Client: My target is a bacterial nucleotidyltransferase domain-containing protein, possibly just one domain of it.

Target sequence: MDEKSNQLNILLKRVVDEIRITPSMLDKAESSYQAVGQWLTDGIPDATITPQGSINLGTTIKPVSDIDDYDIDLVCLLKNSQNYEPKTIKHKVGNRLKENRRYLTKINEEGEGKRCWKMQYDEFHMDILPCVPKTEYIEPFSTEIRLTHKISSNVYEDRFSNPYGYKKWFESRMKEILKIEKDAYAKKNNIRVEDVPTFRVCTPLQMAIQLLKRHRDICFEHDSDNSPISVIITTLAAKAYNGEENLYLAICNILNHMEEYIEIRDGIYWIANPVSEEENFADKWQIYPERKYAFYEWLKKAKRDFITLSTNTAGIDSVASELEKILGVAPVKRAVKKYANDMYKARVNGKLYASGLTGGLTTKKSSDSTLVKKHNFYGK

Starting minibinder, 65 residues: NEIEREIEILKEIKEEIIEIAKKVYEFGKENGLNKEAKKIRDELYEIYLIVMREKAKLERELKKQ

Predicted structure:
């Protein structure tokens, strides 16, 4: 691993810190959905609420615009209501939410979505997806669910999903590093490792996905209809990830190999849901071919934008200028400022070394005739 | 086998839906009617989903044989 790749690893991690939702934002979101879950369970005793999507995986990022909200997807599982029709399941959850005056107000702003009840909070939209077990629900053995899908005002259909299974598959793609990060978190917080949520740790795979999703959001800011959906990026990245510990090397490897996992089955571009082989995450590409073209053009641009960072020899300010264009001016400026402050603090505290013996600047002692320990006849 | 024949017919129908969607997209692009073309393709997508779900159902039945 060369010195440039190490520098990019550090810088990109600081950019991720500026674009991801903060621990405080995550605490607020978690408190909010736990309160909703308690309300639902109080009126529907077999109901539970759990995260789905990017929150569940720890890949959520802030919107590009400060005035935009991020979305939180939650499943509300009614464990004993398998025999109810889709409309009944959806309205059982919706009616319970509306019995709380605050939640009624939040729903009236957003209303009923196709698969969810939408509630508006200050910083986010909470999407609650009513569901029942497809057959039985027993983690980890049987976790398929039946979601509801509104076609028209009185017509509802079933949709099948497996969010728990997808999360377990996703975690399996980073198993070794995920264990290391969870062990460190568990020790710091004095809890069991098995109780550490995946969304509380930061692996290179999670961070690479966050960078790719931000790159996508910038690239398609004025063409959102053609923006690649997050589940495609997440699935292809996880399939391509090869366990790199260095974030820059991870994202370069992912970008070089993502398209290898796009299949053609019976003339159809296919990105299989790894836990439900009949589901094609790219099924819309057949009817909306402009979305397929946009994905491949985006991938080409992302490869160029990230991989060529290592060939930039004009210094950190030039690299920072390139990152601003592709990941956003404000978060990159904050990341670079924090990076520079860390280097300044290391210099002031005698932890930054310039070496004629090993080369480069580092916070590790390597040599410095003015700052290294000199022979001291009496211990200095 | 009748299930295999039905699967092949559904595959052919799927291919025709995709070809129609491509023609609608190109028409919309050439004539500045992208919004209208998208509305038509939204309906085609719902039909496509029905065809793909039925095909998948028959493929599962075939595996049981």

What is the site like?

Consultant: It includes a helical stretch of the target from D283 to Y293, along with loop and strand residues such as D266 and I268. Every structure and effect on binding here is a model's prediction, with no assay behind it. Each candidate is compared with the best design so far, the reference.

Client: What is the verdict on R53->E, in the binder's second helix?

Consultant: Detrimental, by prediction. Neither the start nor this charge reversal can be placed confidently on the target, so contacts offer no explanation. The start remains the reference.

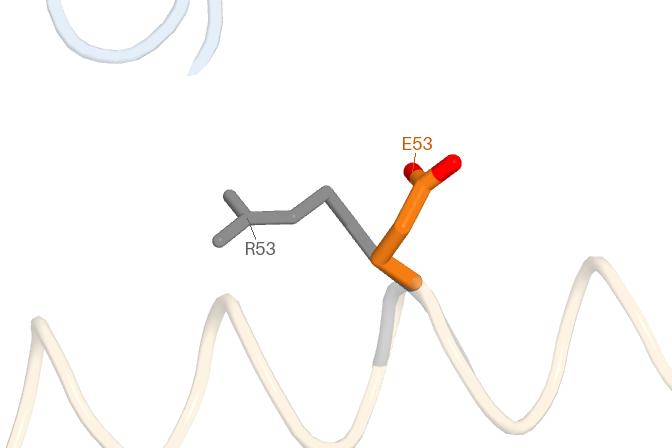
R53->E, with the old side chain gray and the new one orange; target residues, blue in close-ups, are too distant to appear here. Dashes in these pictures mark polar contacts in a single prediction; only those that persist from model to model count as bonds in the text.

Client: Does E15->M, in the first helix, improve binding?

Consultant: Yes, it is predicted to. The binder now adopts a credible pose, with M15 grazing target D266. Removing a negative charge near that aspartate may matter more than the faint contact. E15->M is carried forward.

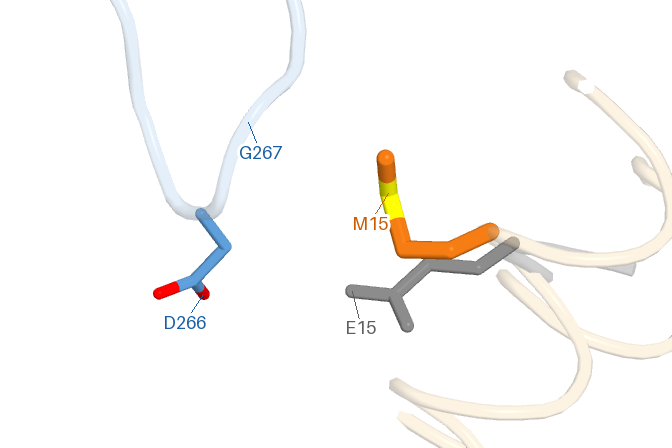
E15->M beside target D266 and G267.

Client: Is R41->L, in the second helix, a help, a hindrance, or neither?

Consultant: A large hindrance, as modelled. Binder R41 hydrogen-bonds to the backbone of target I287, rests against I287 and Y288, and forms a salt bridge with E290. Leucine cannot supply those polar interactions, and the candidate has no reliable placement.

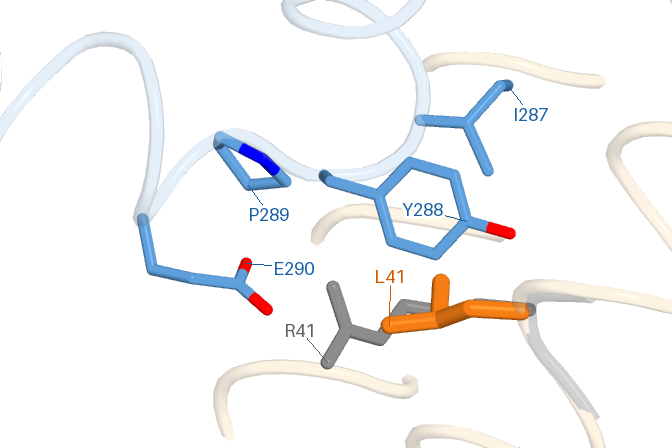
R41->L overlaid on the reference pose, with target I287, Y288 and E290.

Client: Is the R41->V candidate a stronger binder than the reference, or a weaker one?

Consultant: A far weaker one, by prediction. Valine is short, uncharged and less suited to a helix. The pose again becomes uncertain, probably for want of arginine's links to target I287 and E290. R41 stays.

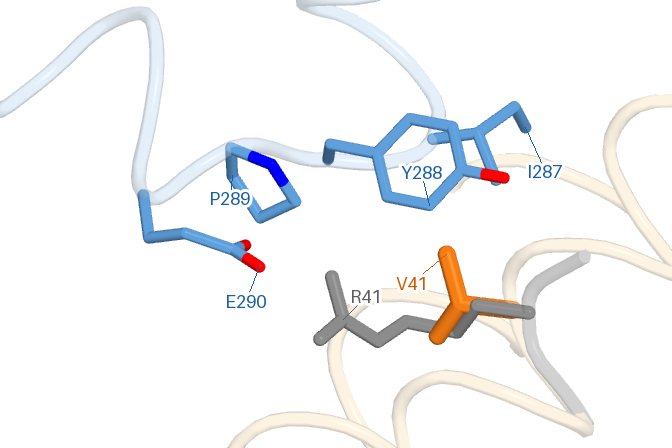
R41->V overlaid on the reference pose, with target I287 through E290.

Client: Your verdict on Y25->P, in the first helix?

Consultant: Strongly detrimental in the model. Binder Y25 lies against target P289 and E290, whereas the proline candidate finds no dependable pose. Proline both removes the aromatic surface and tends to break helices, and either could be responsible.

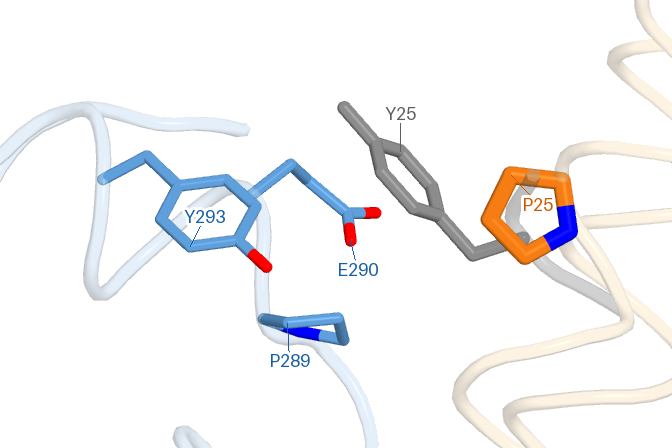
Y25->P overlaid on the reference pose, with target P289, E290 and Y293.

Client: Does K22->Y, a turn earlier, improve binding?

Consultant: Yes, the prediction improves. The lysine has no persistent partner, while tyrosine brushes target P289 and Y293. An aromatic ring plausibly suits those cyclic side chains, though the contact is light. Y22 joins M15 in the reference.

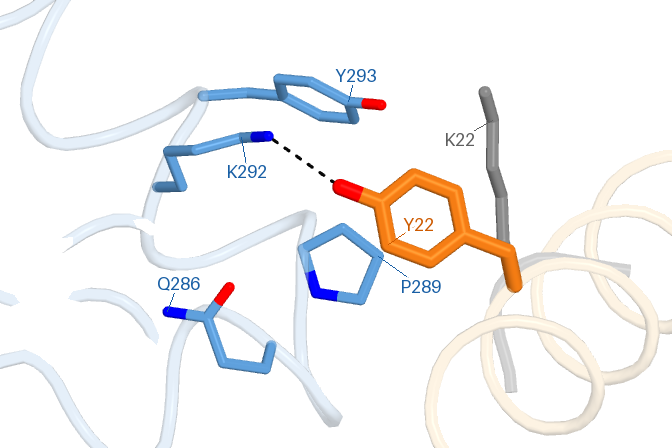
K22->Y with target Q286, P289, K292 and Y293.

Client: Would you call Y48->F, in the second helix, a help, a hindrance, or neither?

Consultant: A predicted hindrance. Binder Y48 leans on target I287, and phenylalanine keeps that contact while adding Q286. Packing therefore doesn't explain the loss; perhaps the hydroxyl suits the partly polar surroundings.

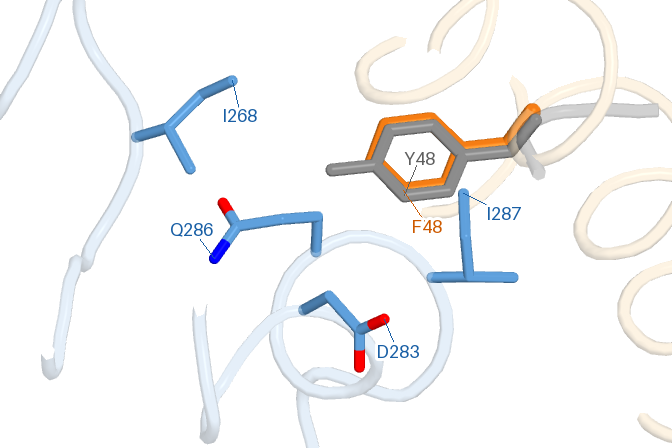
Y48->F among target I268, D283, Q286 and I287.

Client: Which describes Y48->W better, stronger or weaker?

Consultant: Much weaker, as computed. Tyrosine's fit against target I287 gives way to an uncertain pose, suggesting that the larger ring is hard to accommodate. The reference keeps Y48.

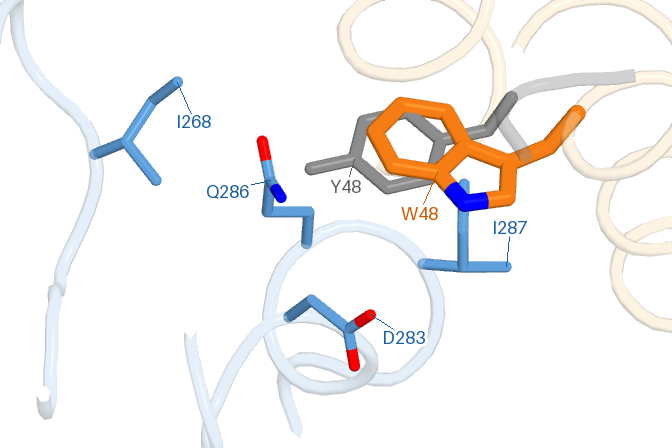
Y48->W among target I268, D283, Q286 and I287.

Client: The verdict on K11->R, in the first helix?

Consultant: Beneficial, the model says. Lysine touches target D266 and forms a salt bridge with it. Arginine retains only the packing, while binder K14 takes up a bridge to D266. That division of labour may explain the gain, and R11 is carried forward.

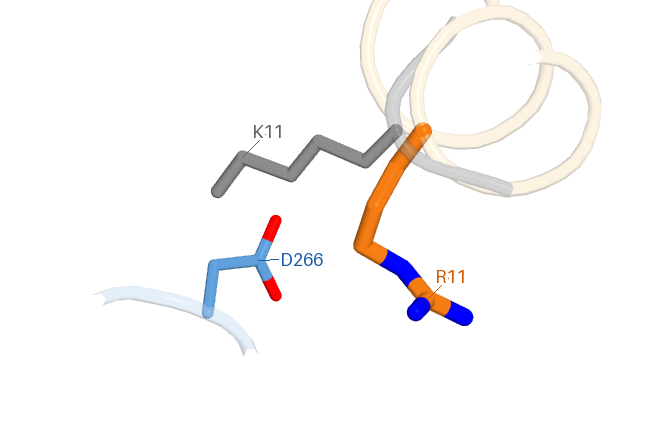
K11->R next to target D266.

Client: On this updated reference, does R41->L improve binding?

Consultant: No, it makes predicted binding far worse. Arginine still engages target I287, Y288 and E290, and leucine again leaves the placement unresolved. The binder's Y22 and R11 do not compensate.

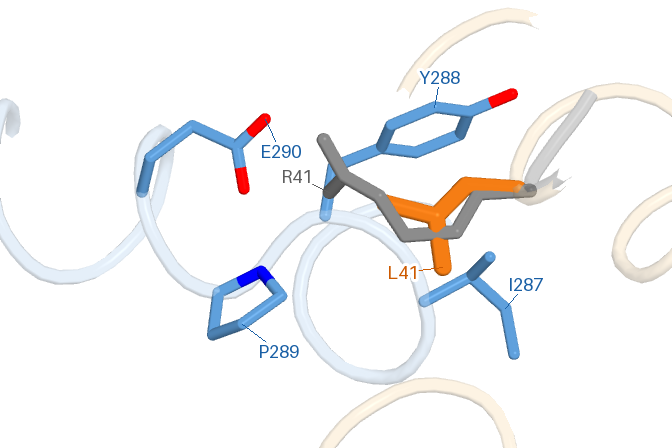
R41->L overlaid on the updated reference pose, with target I287 through E290.

Client: Is R11->L a help, a hindrance, or neither?

Consultant: A major hindrance, by prediction. Unlike arginine, leucine makes no lasting contact with target D266. Binder K14 also loses its bridge there, and binder Y45 stops resting on target D283. New contacts, binder M15 against target I268 and a hydrogen bond from binder Y48 to D283, apparently cannot make up for that.

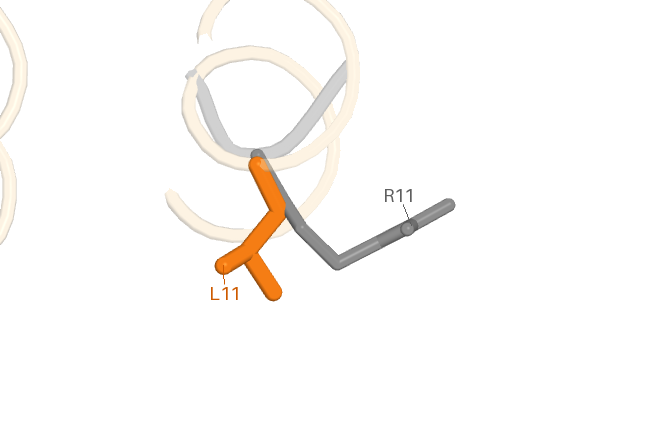
R11->L, with the old binder overlaid on the new pose and no target residue near enough to draw.

Client: Does R41->I give a stronger binder or a weaker one?

Consultant: A far weaker one is expected. Isoleucine cannot reproduce arginine's bonds to target E290 and the I287 backbone, and no convincing pose emerges. As with leucine and valine, hydrophobic bulk alone seems insufficient.

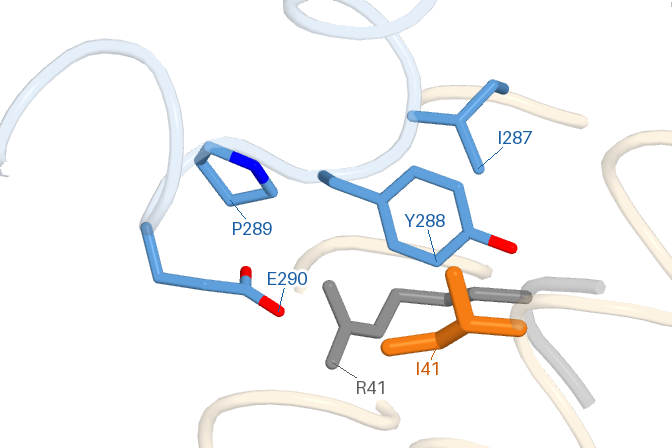
R41->I with target I287, Y288, P289 and E290.

Client: Your verdict on its neighbour, D42->L?

Consultant: Detrimental, as modelled. Binder D42 hydrogen-bonds to target Y288, which leucine only skims. Binder K38 trades an unfavourable approach to target R291 for a salt bridge with D225, but the lost hydrogen bond seems to matter more. D42 stays.

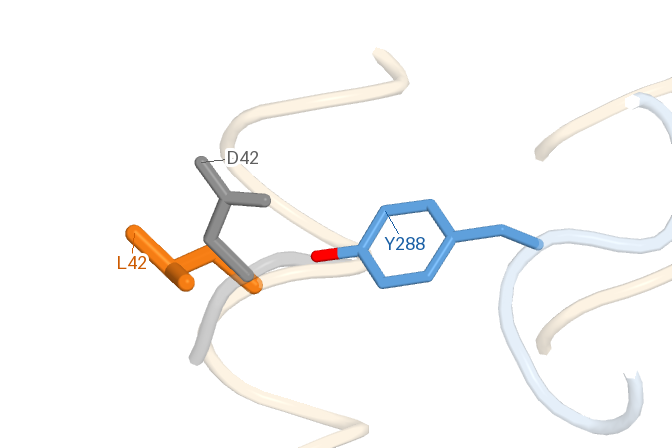
D42->L beside target Y288.

Client: Does R11->Y improve binding?

Consultant: Yes, by a large predicted margin, and Y11 enters the reference. Both side chains sit against target D266, and binder E59 now comes near that like charge, so the contacts don't explain the gain. Given the lysine, arginine and leucine results, I would infer that reach and a polar tip suit this position, with positive charge optional.

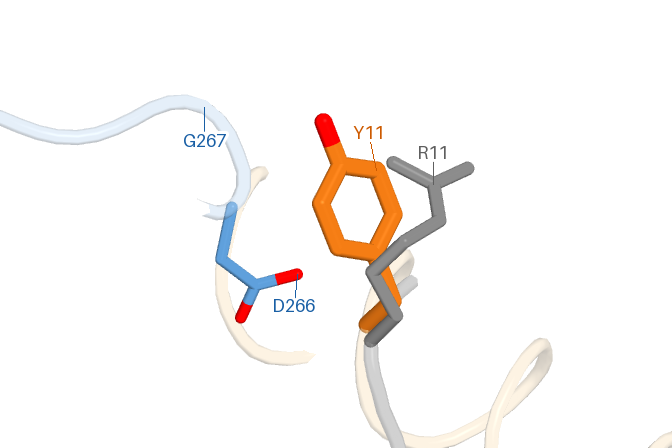
R11->Y beside target D266 and G267.

Client: Is K55->S, in the second helix, a help, a hindrance, or neither?

Consultant: A large hindrance in the prediction. Binder K55 forms a salt bridge with target D266, while serine holds no stable contact. Binder K14 also loses its salt bridge and backbone hydrogen bond to D266. In exchange, Y11 bonds to that backbone, K14 meets target I268, and E59 moves away from D266, but the lost charge pairing appears to dominate.

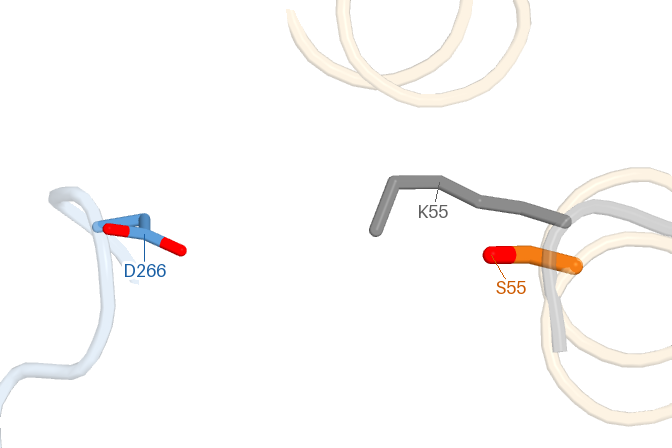
K55->S beside target D266.

Client: Which design ranks best overall?

Consultant: The one carrying the replacements K11->Y, E15->M and K22->Y. It is predicted to bind far better than the start, with a confidently modelled interface.

Its sequence: NEIEREIEILYEIKMEIIEIAYKVYEFGKENGLNKEAKKIRDELYEIYLIVMREKAKLERELKKQ

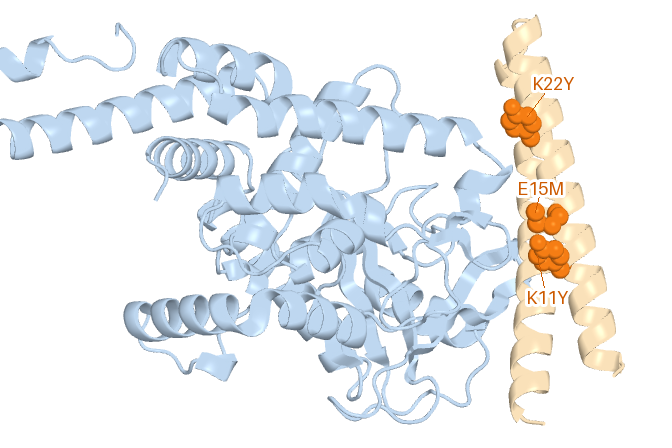
The whole complex, with the target pale blue, the binder pale orange, and binder Y11, M15 and Y22 as orange spheres.

Client: So what does this target want from a binder?

Consultant: Along the target's helical stretch, the predictions favor arginine at binder position 41 for E290 and the I287 backbone, aspartate at 42 for Y288, and tyrosines at 25 and 48 against P289 and I287 respectively. Binder I18, A21 and Y45 also line this surface, though no replacement tests them.

Around target D266, they favor tyrosine at binder position 11 and lysine at 55, with K14 supported by its contacts alone. Methionine at 15 and tyrosine at 22 are preferred to the charged originals, although neither is a steady contact in the best design.

They disfavor aliphatic residues at 41, leucine at 11 or 42, proline at 25, phenylalanine or tryptophan at 48, and serine at 55. Glutamate at 53 also fares worse, but that comparison rests on uncertain poses.